Q: The target is Universal stress protein A from Chloroflexota: MFKRILVALDGSTHSQRSFEYAKDLTLKYSAQLVLIHAFGPIPRELGSPIIEQIEAHAVEEGRRIVEQAQAQLANMNLNVTTEILEGPAAEAILRTAETYTCDLIVLGSRGLGTFEGLLLGSVSNTVLQHAKIPVLIVK

The starting nanobody, numbered sequentially like the target, is: QVQLQESGGGLVQAGGSLRLSCVASGRTSSIIALVWFRQAPGKERKFVAAIYQGFTNYAESVKGRFTISRDNAKNTVHLQMNSLKPEDTAVYYCHSFTYRGNDHYWGKGTQVTVSS

A: Structures and binding changes here are all computed predictions rather than measurements.

Q: What does F to E at position 97 of the nanobody do?

A: The predicted effect is strongly negative. In CDR3, F97 lies against the target's P43, L46 and I54, whereas the mutant has no reliable bound arrangement. A charged carboxylate probably suits this nonpolar patch poorly.

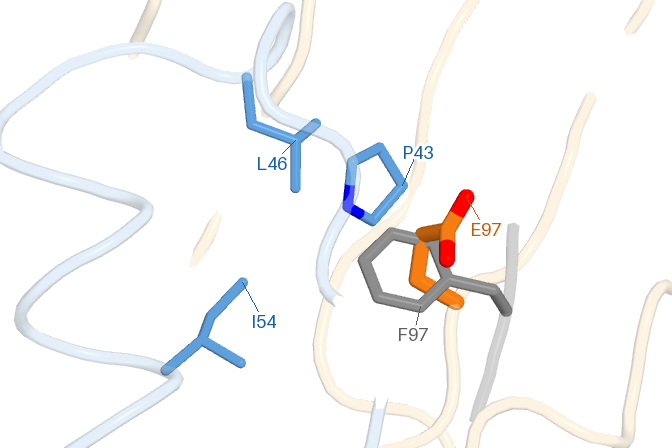
F to E at position 97, with the old side chain gray, the new one orange and target residues P43, L46 and I54 blue. In every panel, a dashed line is a polar contact in that particular model; the discussion ignores those that don't recur across predictions.

Q: What about A to S at position 33, in CDR1, with N to H at position 57, in CDR2?

A: This mutant ranks worse. Originally, A33 grazes the target's I54, and N57 touches target L46 and hydrogen-bonds to its backbone. The mutant cannot be placed with confidence. Losing that bond may matter, but either substitution could be responsible.

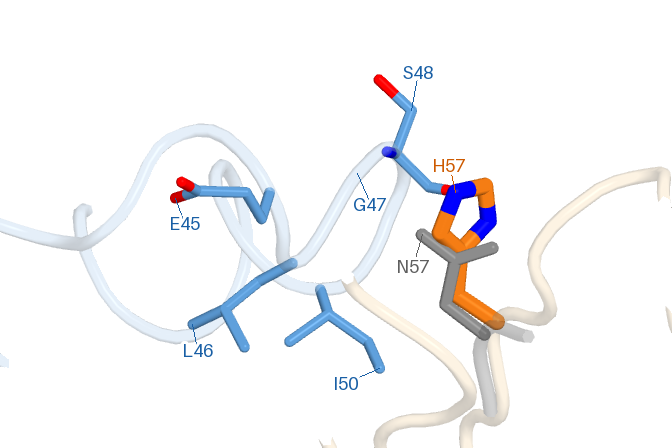
N to H at position 57, near target residues L46, G47 and I50.

Q: And V to P at position 35, in CDR1, with G to T at position 101, in CDR3?

A: The pair is predicted to be advantageous and becomes the current lead. Proline touches the target's L46 as valine does, and neither residue at 101 makes a lasting contact. The contacts leave the gain unexplained, though both substitutions could restrict backbone motion.

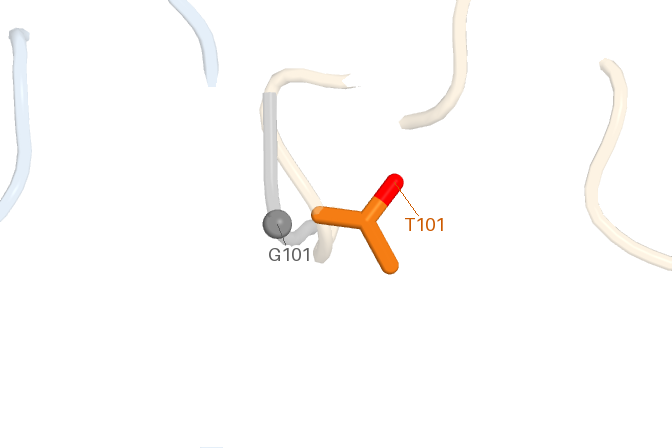
G to T at position 101, with no target residue close enough to draw.

Q: How does A to W at position 50, in CDR2, fare?

A: It is a much poorer predicted binder. Alanine just reaches the target's L46 and I50, and with tryptophan no dependable complex emerges. There is probably too little room for an indole ring.

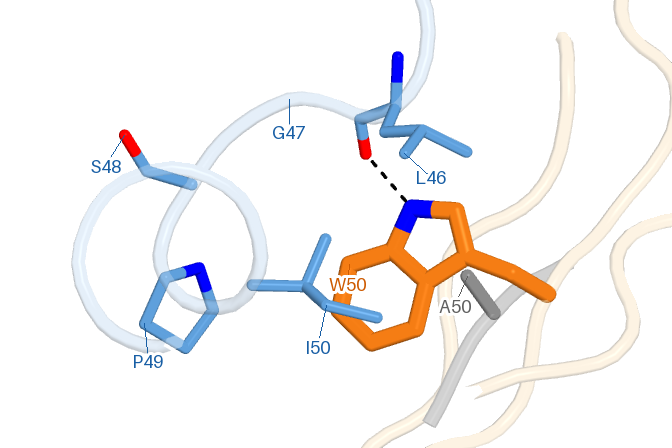
A to W at position 50, near target residues L46 and I50.

Q: What happens with F to W at position 97 and N to D at position 102, both in CDR3?

A: This mutant is expected to be a stronger binder and takes over as the current lead. W97 keeps the target's P43 and I54, trading L46 for P41 and I42. D102 rests against target G40 and P41, which asparagine only brushes, and the binder's Y99 gains target F39. The larger ring may cover this nonpolar surface better, but the credit cannot be divided.

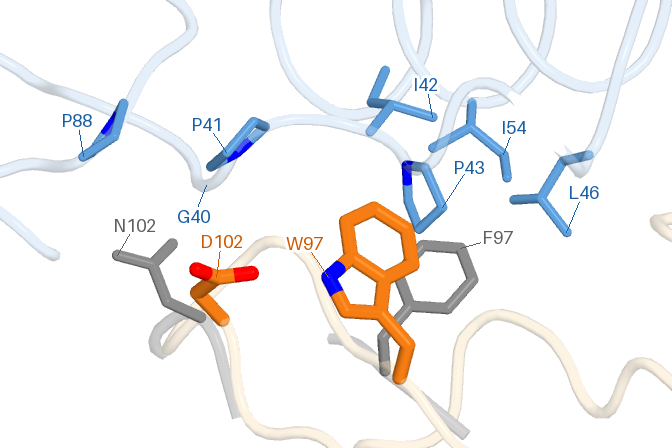
F to W at position 97 and N to D at position 102, with target residues G40 to P43, L46 and I54.

Q: And T to I at position 28, in CDR1?

A: It is predicted to be tolerated, ranking about level, and is not kept. Neither side chain steadily touches the target, so the added hydrophobic surface seems to have no partner.

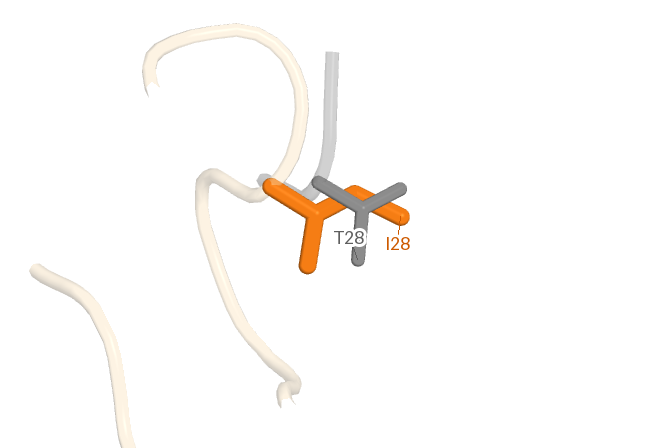
T to I at position 28, with no target residue near enough to show.

Q: What about I to T at position 32, in the same loop?

A: The predicted effect is positive, making this the current lead. Both residues touch the target's I54. Elsewhere, the binder's A33 and W97 gain target L46, and R100 gains target L112, while Y99 loses target F39. The smaller side chain may let the loops settle closer.

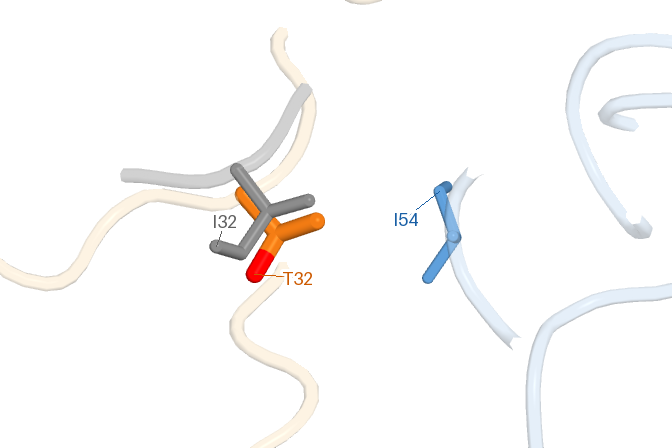
I to T at position 32, beside target residue I54.

Q: How do Y to D at position 52 and N to R at position 57, both in CDR2, fare?

A: Together they rank far worse. Y52 spans the target's helical I50, Q53, I54 and H57, hydrogen-bonding to the last, whereas aspartate keeps only I50. Arginine touches target L46 and G47 but lacks asparagine's backbone bond, and the binder's framework F47 loses L46. Either substitution could be costly.

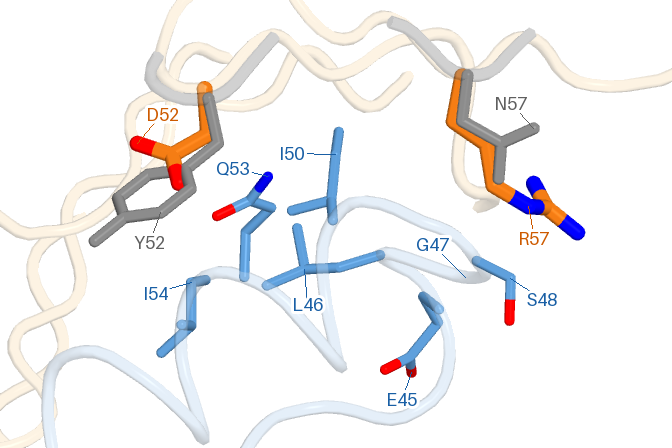
Y to D at position 52 and N to R at position 57, with target residues L46, G47, I50, Q53 and I54.

Q: And Y to F at position 52 with Q to L at position 53, also in CDR2?

A: The predicted effect is neutral, so the current lead stays. Phenylalanine keeps tyrosine's contacts except the hydrogen bond to the target's H57, which either residue at binder position 53 only skims. The ring apparently matters more than its hydroxyl.

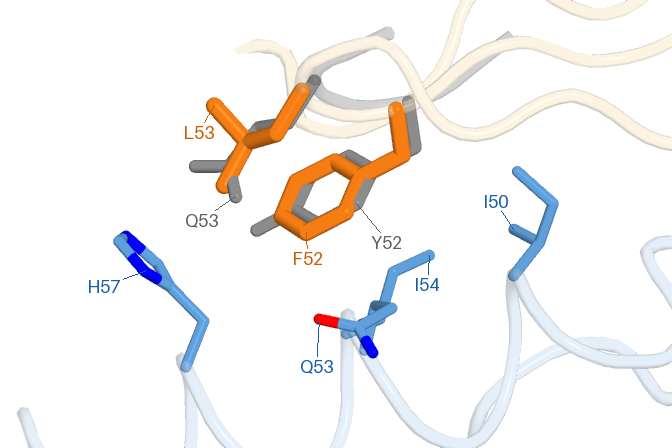
Y to F at position 52 and Q to L at position 53, with target residues I50, Q53, I54 and H57.

Q: What follows from W to I at position 97 and Y to Q at position 99, in CDR3?

A: This mutant is expected to be a much weaker binder. Isoleucine retains the target's P43 and L46 but loses I42 and I54. Glutamine hydrogen-bonds to the backbone of target A58, but gives up tyrosine's contact with I54 and its bonds to G40 and E61. The binder's N57 gains contacts while T101 loses its hold on target L112 and G113. Smaller side chains probably cannot cover the surface these rings do.

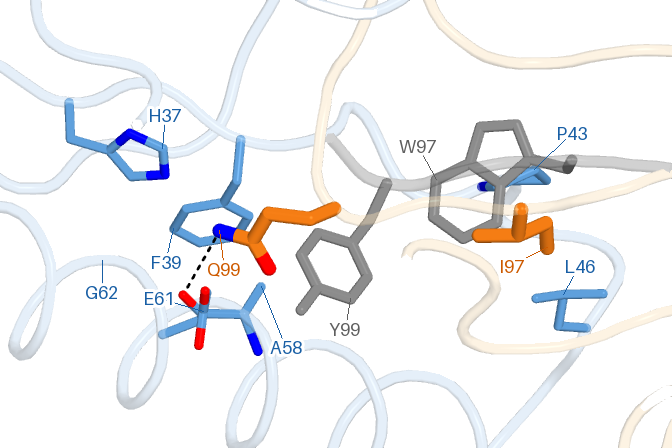
W to I at position 97 and Y to Q at position 99, with target residues P43, L46, A58 and E61.

Q: What about I to L at position 51 and N to V at position 57, in CDR2?

A: The pair is predicted to be damaging. The nanobody docks differently, and position 51 loses its faint contact with the target's I50. Valine meets target I50 and I54, but its side chain cannot hydrogen-bond to the backbone of L46, which may contribute to the shift.

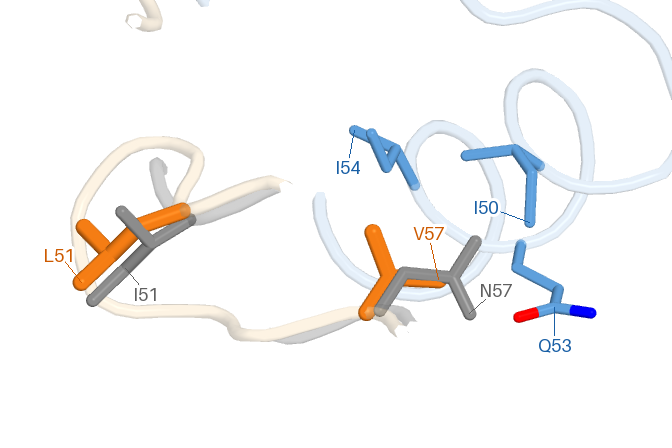
I to L at position 51 and N to V at position 57, with the old binder overlaid on the new pose near target residues I50, Q53 and I54.

Q: And A to Q at position 50 with D to E at position 102?

A: The predicted effect is markedly negative. Glutamine makes fuller contact with the target's L46 than alanine, but the binder's A33 and F47 lose that residue. Glutamate leaves target G40 and P41 for P88 and a hydrogen bond to the backbone of A89. Crowding at 50 would fit the tryptophan result, though either longer side chain may be disruptive.

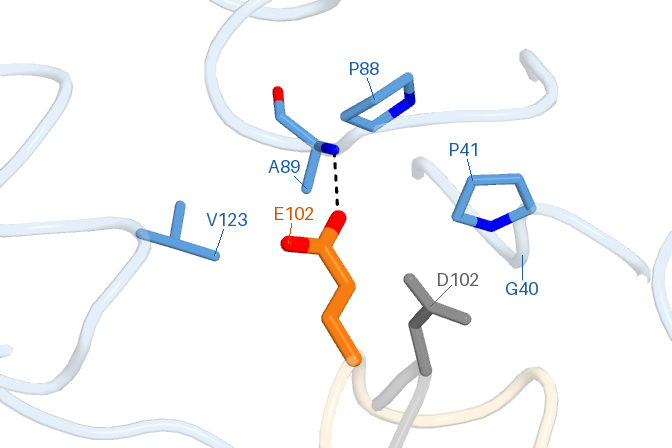
D to E at position 102, with target residues G40, P41, P88 and A89.

Q: How does T to Y at position 32, with D to S at position 103 in CDR3, compare?

A: It is a poorer predicted binder. Tyrosine exchanges the target's I54 for contact and a hydrogen bond with H57, and serine loses aspartate's light touch on target G113. The binder's F47 and Y99 lose target L46 and I54, respectively. Bulk at 32 may disturb the fit, though its effect is not isolated.

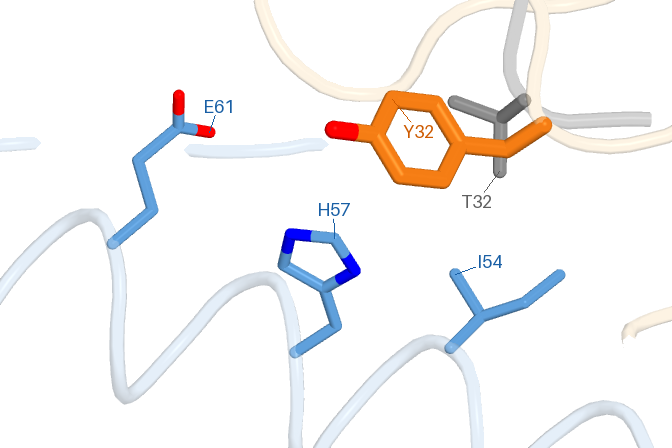
T to Y at position 32, with target residues I54, H57 and E61.

Q: What about Q to S at position 53 and N to F at position 57?

A: This mutant ranks much worse. It binds the target in a different pose, with serine losing glutamine's marginal contact with target H57. Phenylalanine lies against the target's Q53, I54 and H57, and the bond to the L46 backbone is gone. Nonpolar contact does not appear to make up for it.

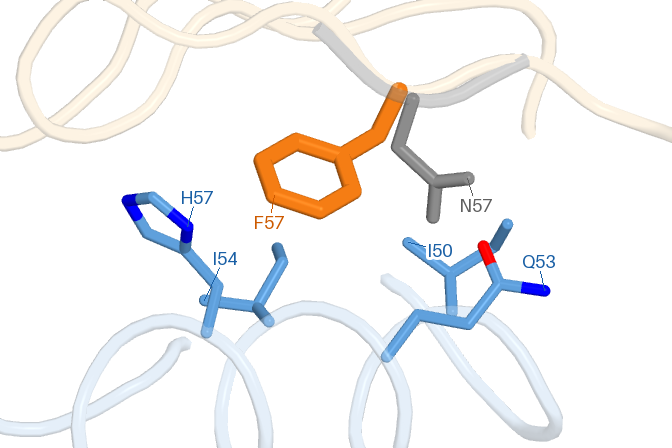
N to F at position 57, with the old binder overlaid on the new pose near target residues Q53, I54 and H57.

Q: And A to T at position 33 with R to S at position 100, in CDR3?

A: The combination is predicted to be advantageous and becomes the current lead. Threonine touches the target's L46 less than alanine does. Serine gives up arginine's salt bridge to target E61 and only grazes A38 and L112. The binder's Y99 gains target H57 but loses I54, and both it and Y52 lose a hydrogen bond. These contacts do not explain the improvement.

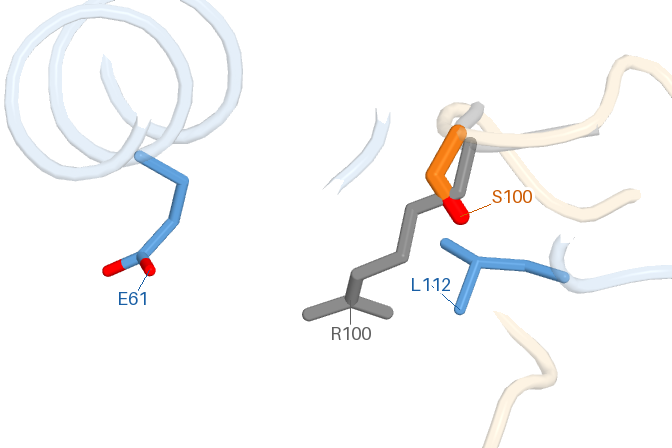
R to S at position 100, with target residues E61 and L112.

Q: What does Y to V at position 52 do?

A: A weaker binder is expected, so it is dropped. Valine retains the target's I50 and I54 but loses Q53, presumably because it spans less of the helix than an aromatic ring.

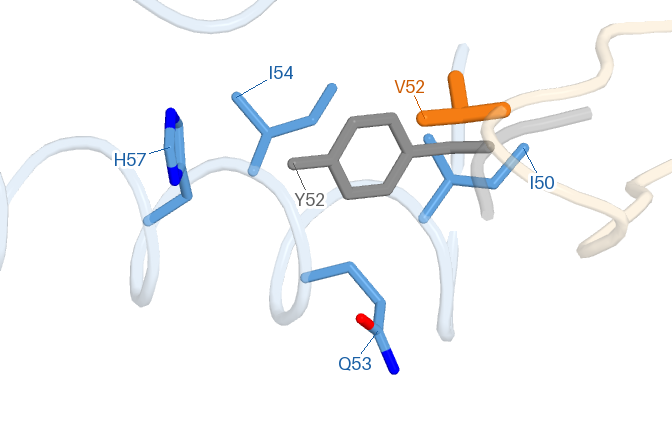
Y to V at position 52, with target residues I50, Q53 and I54.

Q: And T to I at position 101?

A: It ranks worse and is not kept. Both residues touch the target's L112 and G113, so the contacts offer no explanation. Threonine's smaller, more polar side chain may suit this loop better.

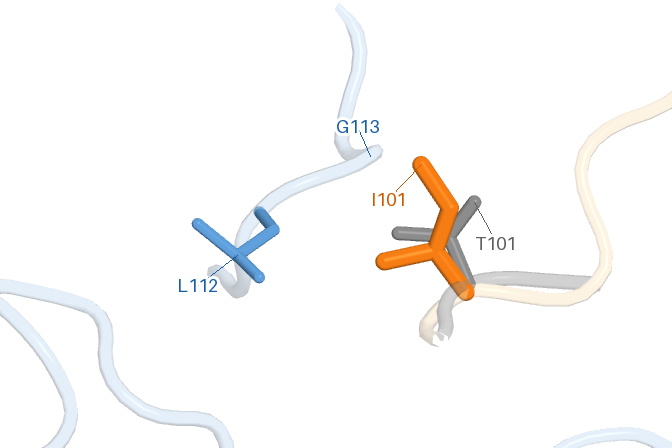
T to I at position 101, with target residues L112 and G113.

Q: Which design is best overall?

A: The current lead, with T32, T33, P35, W97, S100, T101 and D102, is a far better predicted binder than the start, with a confidently modelled interface: QVQLQESGGGLVQAGGSLRLSCVASGRTSSITTLPWFRQAPGKERKFVAAIYQGFTNYAESVKGRFTISRDNAKNTVHLQMNSLKPEDTAVYYCHSWTYSTDDHYWGKGTQVTVSS

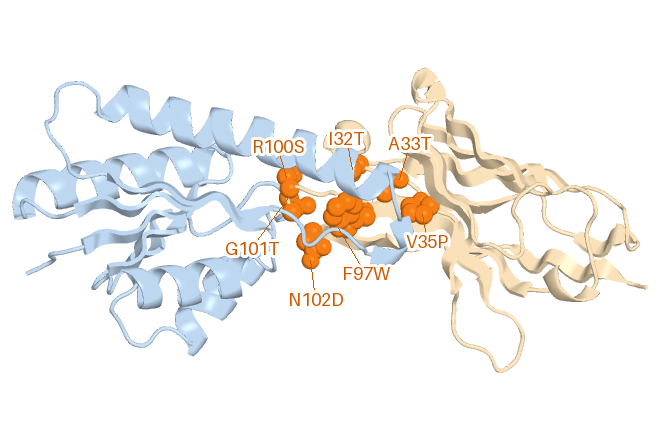
The final complex, with the target pale blue, the binder pale orange and side chains that differ from the start as orange spheres.

Q: What does this target want from a binder?

A: The predictions favor aromatic rings over its nonpolar surface. The binder's W97 covers target I42, P43, L46 and I54. Tyrosine, or apparently phenylalanine, at 52 lies along the target's I50, Q53 and I54, and Y99 meets target F39, H57 and A58, with a backbone bond to G40. The binder's P35, F37, F47 and F55 add contacts around target E45, L46, P49 and Q53.

Compact polar residues are favored around these: N57 bonding to the target's L46 backbone, T32 by target I54, T101 by target L112 and G113, and D102 by target G40. The salt bridge to target E61 appears dispensable.

The predictions argue against a negative charge at binder position 97, bulk at 50, losing the ring at 52 and isoleucine at 101. Replacing N57 also ranks worse every time, though always alongside another substitution.